Student: The target is a SAF domain-containing protein from Nitrospirota: MSRSCWLPFVLLTIMSWVPPVWGDDDQVFFAVVSAVPKDKMGIPAKVLAEGAVSDLKLIPGDTVAGNPVWRTLEVCHALRIEGAKTAEGVKVLSARVLDASMLPMALQGYAGDCLIKKALEIAPLAD

The starting binder is a nanobody, numbered sequentially: QVQLVESGGGPVEAGGSLRLSCAASGRTDSIFAMAWFRQAPGKEREFLSVLNLGGDSTSIADSVKGRFTMSRDPAKITVYLQMNGLKPEDTAVYYCAAFSGVSGDYLYLGGTKIDWGQGTQVTVSS

The predicted pose of the binder on its target:
Amino acid sequence: MSRSCWLPFVLLTIMSWVPPVWGDDDQVFFAVVSAVPKDKMGIPAKVLAEGAVSDLKLIPGDTVAGNPVWRTLEVCHALRIEGAKTAEGVKVLSARVLDASMLPMALQGYAGDCLIKKALEIAPLAD
Amino acid sequence: QVQLVESGGGPVEAGGSLRLSCAASGRTDSIFAMAWFRQAPGKEREFLSVLNLGGDSTSIADSVKGRFTMSRDPAKITVYLQMNGLKPEDTAVYYCAAFSGVSGDYLYLGGTKIDWGQGTQVTVSS
């Protein structure tokens, strides 16, 4: 059993195990999409983290960029996100679209304002 | 299915006040906003005010700002329009609207549904 075989296996094991990313504040995020750039590589959003809402970018992880949810994102989408906070925003490992009423209360106002604006664009023509 | 019932309309003299009410019933759990509109004869429906149920914030059209105020009953899905300093040009049918999400937590893409009340007549005499 050579030392080179052990070293690559140990490095792969260490790299596949990423315990620092699993901190309490990096597990689940809730967000409201503010804009959708054409390349979708950094989605501006209102993000709730640790009891505060801030403007952050949602950055797709490798498993998300081709996902149907990511491809069909729209402004005002309410999201539940599993991921990790980074210096550049939130790295998204998975995302799910929510009804705005299922957001935490701190975000429901932002979601409601976004949706109201969209709805008023069509309401004068409802008849 | 959301049902909306407006009340509180009627005749009023210029300079007077009215308070309209709109009670929502039925499937109200996905309502995220309620609004007031009006329509005078021969005119298009005009936006007046909207209340965001998620944050209790209100917006009001410039044409009625300072005279009309929107509020809600915190215990139920009922909204009010307080109308002060009424003018003959405020004569119209006043409509309540409810804005709902039509999908569950994973299908927001289903869009927004608008439900309308029957309307209540407001007639302002000079």
């Amino acid at each position: 059993m050579s030392r080179s075989c052990w070293l690559p296996f140990v490095l792969l094991t260490i790299m596949s195990w990423v315990p620092p990313v699993w901190g309490d504040d990096d597990q689940v995020f809730f967000a409201v999409v503010s804009a959708v750039p054409k390349d979708k590589m950094g989605i501006p959003a209102k993000v709730l983290a640790e009891g505060a809402v801030s403007d952050l970018k949602l950055i797709p992880g490798d498993t998300v960029a081709g996902n149907p949810v990511w491809r069909t994102l729209e402004v005002c989408h309410a999201l539940r996100i599993e991921g990790a906070k980074t210096a550049e925003g939130v790295k998204v490992l998975s995302a799910r679209v929510l009804d705005a009423s299922m957001l935490p209360m701190a975000l429901q106002g932002y979601a409601g304002d976004c949706l109201i604006k969209k709805a008023l664009e069509i309401a004068p023509l409802a008849d | 299915q959301v049902q909306l019932v407006e009340s509180g309309g009627g005749p009023v003299e210029a300079g007077g006040s009215l308070r309209l009410s709109c009670a929502a019933s039925g499937r109200t759990d996905s309502i995220f906003a309620m609004a007031w509109f009006r329509q005078a004869p021969g005119k298009e429906r005009e936006f007046l005010s909207v209340l965001n149920l998620g944050g209790d914030s209100t917006s009001i059209a410039d044409s009625v700002k300072g005279r009309f105020t929107m509020s809600r009953d915190p215990a139920k899905i009922t909204v009010y329009l307080q109308m002060n300093g009424l003018k003959p040009e405020d004569t119209a049918v006043y409509y309540c609207a409810a804005f709902s999400g039509v999908s569950g937590d994973y299908l927001y893409l289903g869009g927004t549904k608008i439900d309308w009340g029957q309307g209540t007549q407001v007639t302002v005499s000079s």

How does it sit?

Tutor: Every structure and binding effect here is computed, not measured. The nanobody lies along a target helix. Its Phe32, Ala33, Phe47, Val50 and Phe99 cover target Leu115, Ile116, Ala119 and Leu120, while its Asn52 hydrogen-bonds to target Asp113 and the Gly109 backbone. Each step makes replacements in the template, the best binder so far.

Student: In CDR3, Tyr106 grazes target Val97 and Tyr108 rests on His77. How does binding shift with tyrosine 106 to arginine and tyrosine 108 to asparagine?

Tutor: Predicted binding hardly shifts, so the template stays. Arg106 finds no steady partner, Asn108 only brushes His77, and binder Arg45 loses its salt bridge to target Asp127. These contacts seem dispensable.

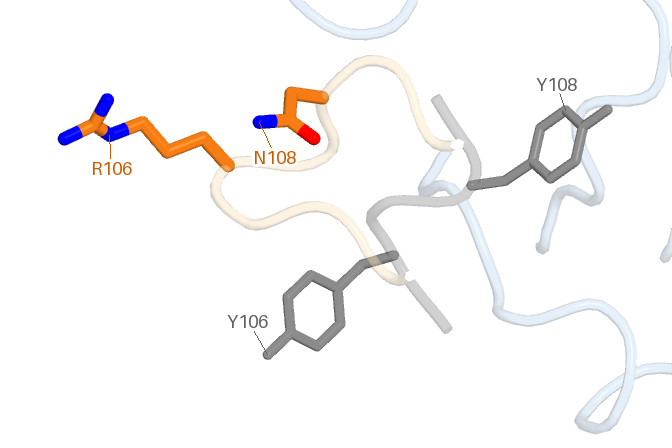
Tyrosine 106 to arginine and tyrosine 108 to asparagine, with old side chains gray, new ones orange and target residues blue, though none is near enough here. Throughout, dashed lines are the polar contacts of just the one model drawn; only those that persist from model to model count as bonds in the text.

Student: Leu107 skims target Val97. Does leucine 107 to alanine at least match the template?

Tutor: It matches in prediction and is not kept. Ala107 skims target His77 instead, so the leucine probably adds little.

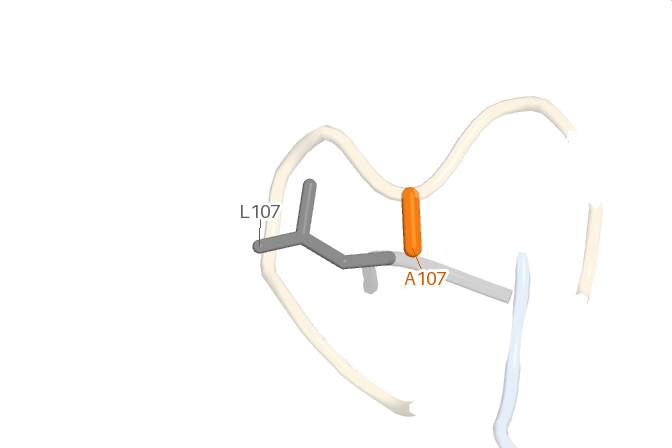
Leucine 107 to alanine, with no target residue close enough to draw.

Student: Ser103 grazes target Asp99, and Tyr108 rests on His77. Are serine 103 to arginine and tyrosine 108 to isoleucine likely to strengthen binding?

Tutor: No, they are predicted neutral. Arg103 has no lasting contact and Ile108 brushes target Leu98. New contacts from binder Ser57 to target Asp113 and binder Thr112 to Ala119 bring no net gain.

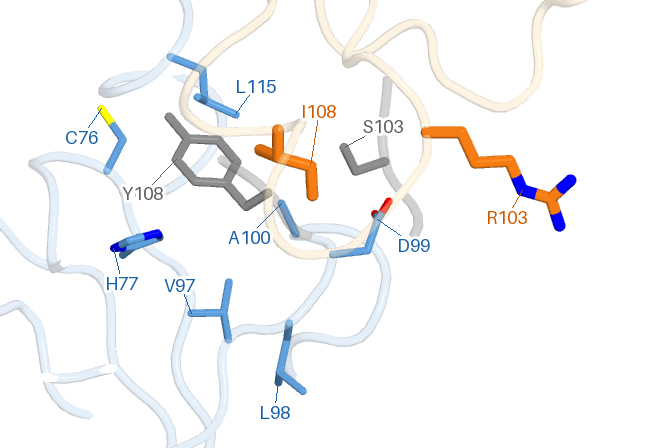
Serine 103 to arginine and tyrosine 108 to isoleucine, near target His77, Leu98 and Asp99.

Student: Phe99 in CDR3 covers target Ala119 and Leu120. What does phenylalanine 99 to lysine do?

Tutor: Predicted binding drops, and no reliable pose emerges. Burying a charge against that nonpolar patch is probably costly.

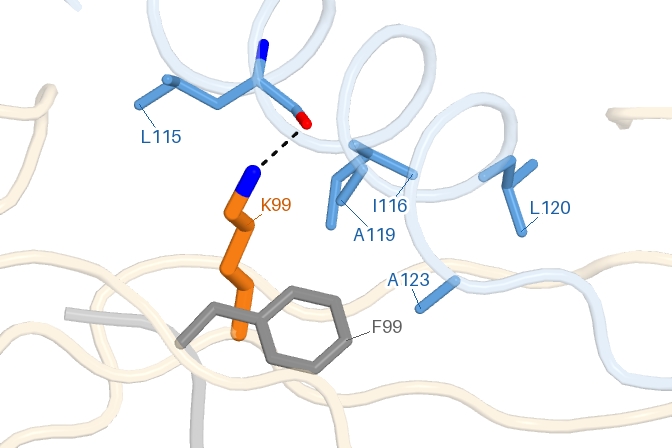
Phenylalanine 99 to lysine, near target Ala119 and Leu120.

Student: Gly54 in CDR2 lightly touches target Met105, Gln108 and Gly109. Does glycine 54 to phenylalanine hold up against the template?

Tutor: It far surpasses it in prediction and becomes the template. The pose shifts, Arg45's salt bridge goes, and Phe54 nestles against target Ala100, Ser101, Gln108 and Gly112. The ring likely fills space that glycine leaves empty.

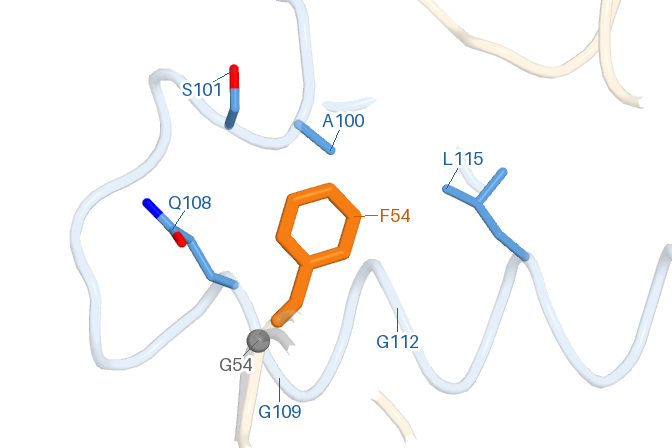
Glycine 54 to phenylalanine, near target Ala100, Ser101, Gln108 and Gly112.

Student: Phe32 covers target Leu115 and Ile116, Asn52 bonds to Gly109 and Asp113, and Tyr108 now meets Asp99 and Leu115. Would phenylalanine 32 to leucine, asparagine 52 to tyrosine and tyrosine 108 to lysine help?

Tutor: No, predicted binding is far weaker, with no dependable pose. Tyrosine may be too bulky for asparagine's place, but any of the three could be responsible.

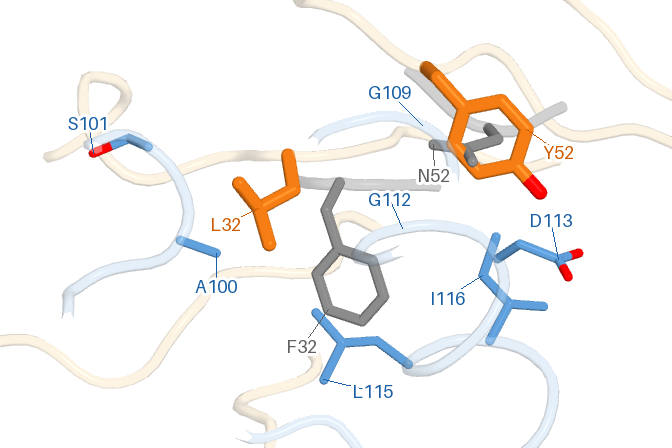
Phenylalanine 32 to leucine and asparagine 52 to tyrosine, near target Asp113, Leu115 and Ile116.

Student: Leu107 now leans on target Val97, Tyr108 on Asp99 and Leu115, and Thr112 grazes Ala119. How does binding move with leucine 107 to glycine, tyrosine 108 to glycine and threonine 112 to valine?

Tutor: It is predicted to rise, and all three enter the template. Val112 sits against target Lys118 and Ala119, while the glycines make only light contact. Binder Tyr106 reaches target Pro68 and Val69, and binder Ile114 reaches Ile122, though binder Leu109 loosens from His77. A suppler loop and a greasier residue 112 may both contribute.

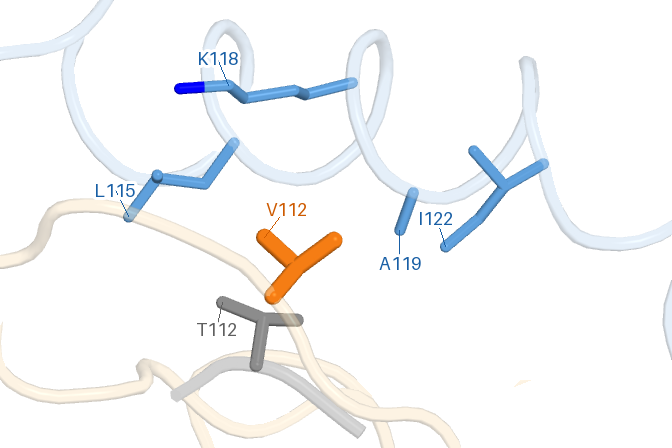
Threonine 112 to valine, near target Lys118 and Ala119.

Student: Asn52 retains its hydrogen bonds, and Gly110 skims target Glu74, His77 and Lys118. Do asparagine 52 to glutamate and glycine 110 to histidine clear the bar?

Tutor: No, they fall far short in prediction, leaving the pose uncertain. Glutamate might repel target Asp113, and histidine might crowd the loop.

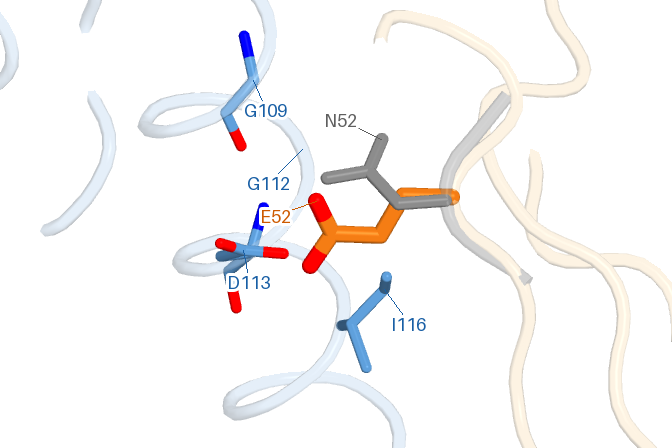
Asparagine 52 to glutamate, near target Gly109 and Asp113.

Student: Leu109 brushes target His77, Leu98, Asp99 and Leu115. Is leucine 109 to asparagine likely to strengthen binding?

Tutor: Probably neutral, by prediction, so leucine stays. The pose shifts, Asn109 grazes target Val97, and binder Tyr106 leaves Pro68 and Val69. This stretch seems adaptable.

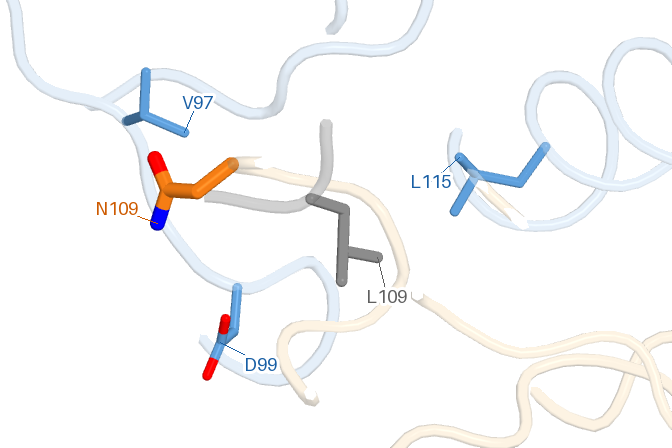
Leucine 109 to asparagine, near target Val97, Asp99 and Leu115.

Student: Ser57 grazes target Asp113, Phe99 covers Ile116, Ala119 and Leu120, and Gly110 lies near Lys118. What follows from serine 57 to glycine, phenylalanine 99 to arginine and glycine 110 to lysine?

Tutor: Predicted binding falls sharply. In a shifted pose, Arg99 keeps only target Ala119, the other two lack steady partners, and binder Phe37, Tyr106 and Val112 lose contacts. Charge at 99 is again a suspect, though not isolated here.

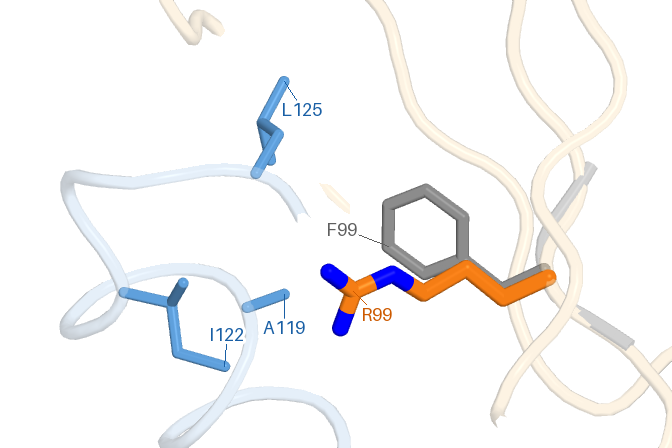
Phenylalanine 99 to arginine, near target Ala119, Ile122 and Leu125.

Student: Val50 and Asn52 both press on target Ile116. Are valine 50 to leucine and asparagine 52 to leucine as good as the template?

Tutor: No, they are predicted weaker. The binder docks differently, with Leu50 on target Gly112 and Leu52 on Ala100, Ser101 and Gln108. Leucine cannot make asparagine's side-chain hydrogen bonds, which may hold the original pose.

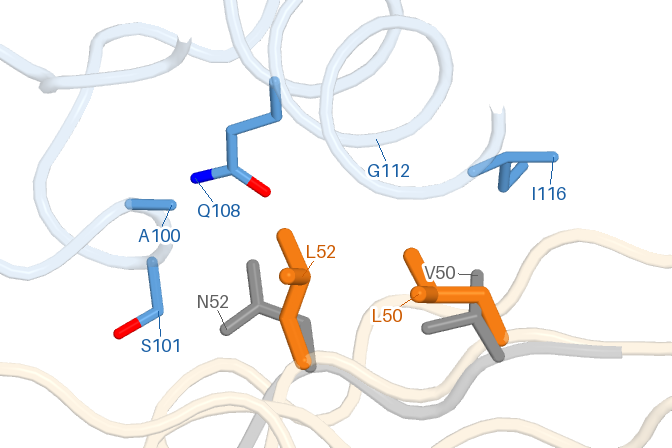
Valine 50 to leucine and asparagine 52 to leucine, near target Gln108, Gly112 and Ile116.

Student: Gly55 has no steady partner, and Tyr106 rests on target Pro68 and Val69. Should glycine 55 to serine and tyrosine 106 to arginine strengthen binding?

Tutor: Yes, in prediction, and both join the template. Ser55 grazes target Gly109, Arg106's backbone hydrogen-bonds to target Asp99, and binder Gly108 pairs backbones with target Ala78. The loop may seat better, but neither replacement earns sole credit.

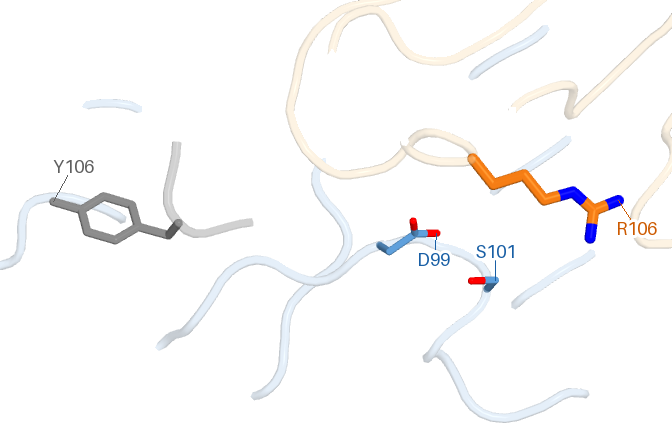
Tyrosine 106 to arginine, near target Asp99 and Ser101.

Student: Phe32 and Asn52 still grip the target helix, and Arg106 bonds to Asp99. How does binding respond to phenylalanine 32 to methionine, asparagine 52 to isoleucine and arginine 106 to asparagine?

Tutor: It is predicted to drop steeply, with no trustworthy pose. Losing the ring, the hydrogen bonds or both could explain that.

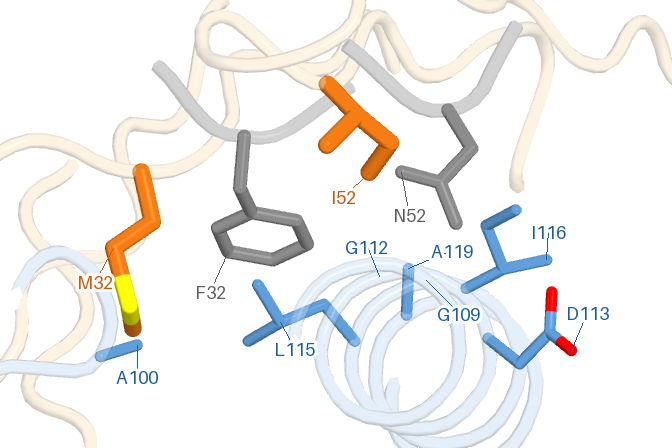
Phenylalanine 32 to methionine and asparagine 52 to isoleucine, near target Asp113, Leu115 and Ile116.

Student: Phe32 covers target Leu115 and Ile116, Phe54 lies against Gln108 and its neighbors, and Gly108 bonds to Ala78. Do phenylalanine 32 to tyrosine, phenylalanine 54 to glycine and glycine 108 to glutamate meet the standard?

Tutor: No, they are predicted far weaker, and the pose shifts. Tyr32 keeps its packing and bonds to target Leu115's backbone, but Gly54 makes only slight contact and the bonds to target Ala78 and Asp99 vanish. Given its earlier benefit, losing Phe54 probably matters.

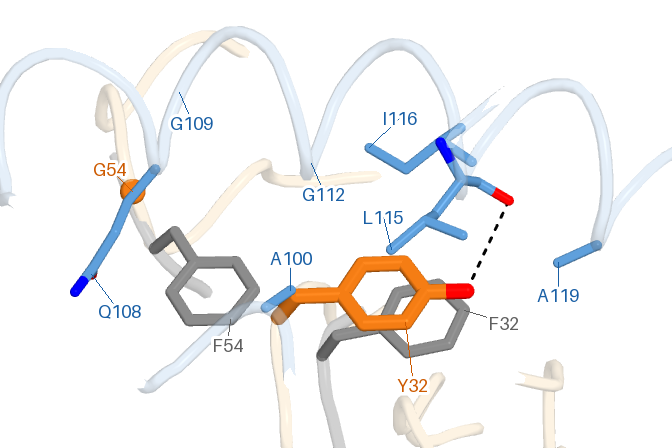
Phenylalanine 32 to tyrosine and phenylalanine 54 to glycine, near target Gln108, Leu115 and Ile116.

Student: In CDR1, Phe32 and Ala33 touch target Ile116, while Gly110's backbone now bonds to Lys118. Might phenylalanine 32 to glutamine, alanine 33 to arginine and glycine 110 to glutamate help?

Tutor: No, predicted binding is much weaker and the pose unresolved. Polar side chains, particularly a long arginine, likely suit this nonpolar surface poorly.

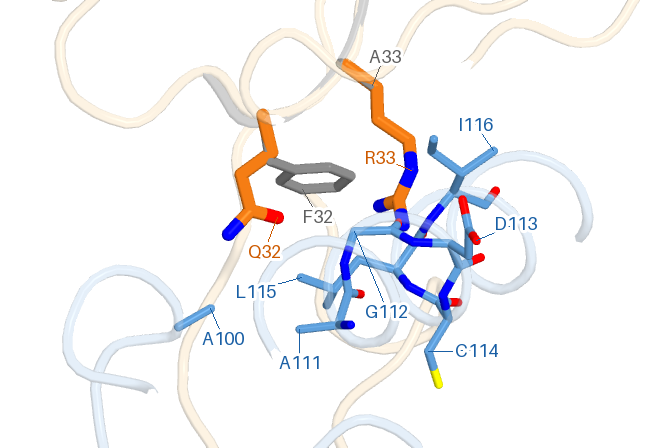
Phenylalanine 32 to glutamine and alanine 33 to arginine, near target Leu115 and Ile116.

Student: Phe99 still covers target Ile116, Ala119 and Leu120. How does binding shift with phenylalanine 99 to methionine?

Tutor: Predicted binding stays level, so the template stands. Met99 covers the same residues, suggesting that nonpolar bulk matters more than a ring.

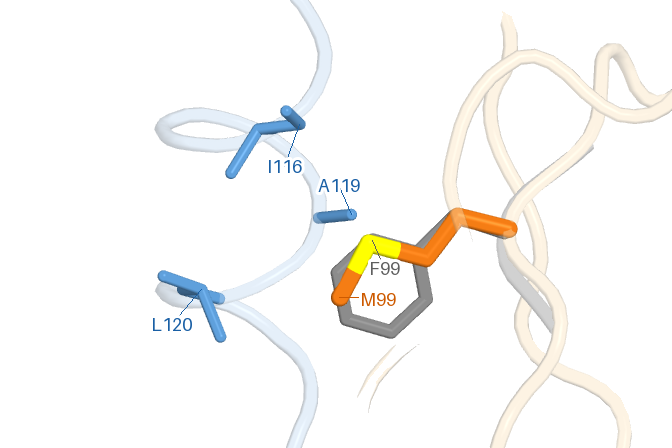
Phenylalanine 99 to methionine, near target Ile116, Ala119 and Leu120.

Student: Which design is best overall?

Tutor: The one carrying Phe54, Ser55, Arg106, Gly107, Gly108 and Val112, predicted to bind far better than the start: QVQLVESGGGPVEAGGSLRLSCAASGRTDSIFAMAWFRQAPGKEREFLSVLNLFSDSTSIADSVKGRFTMSRDPAKITVYLQMNGLKPEDTAVYYCAAFSGVSGDRGGLGGVKIDWGQGTQVTVSS

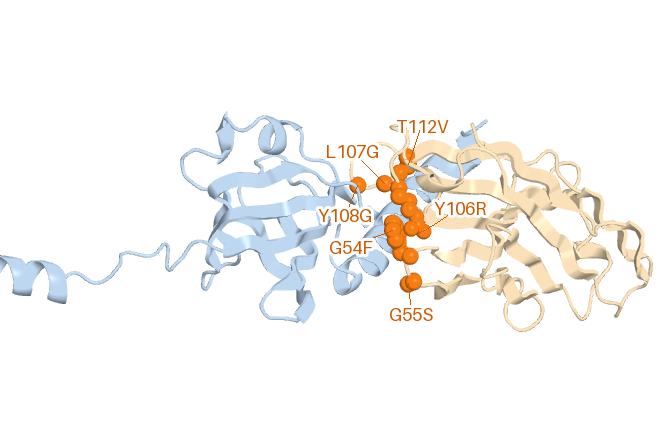
The final complex, target pale blue and binder pale orange, with side chains that differ from the start as orange spheres.

Student: What does this target want from a binder?

Tutor: The predictions favor nonpolar cover for its helix from Leu115 to Ala123, supplied by binder Phe32, Ala33, Phe37, Phe47, Val50, Val112, Ile114 and phenylalanine or methionine at 99. Binder Phe54, beside target Gln108 and Gly112, gives the clearest single gain. They also favor Asn52 for hydrogen bonding and glycines at binder 107, 108 and 110, whose backbones bond to the target. Avoid positive charge at binder 99. Be wary of replacing Phe32, Asn52 or Gly110: every such variant is predicted weaker, though each carries other replacements too.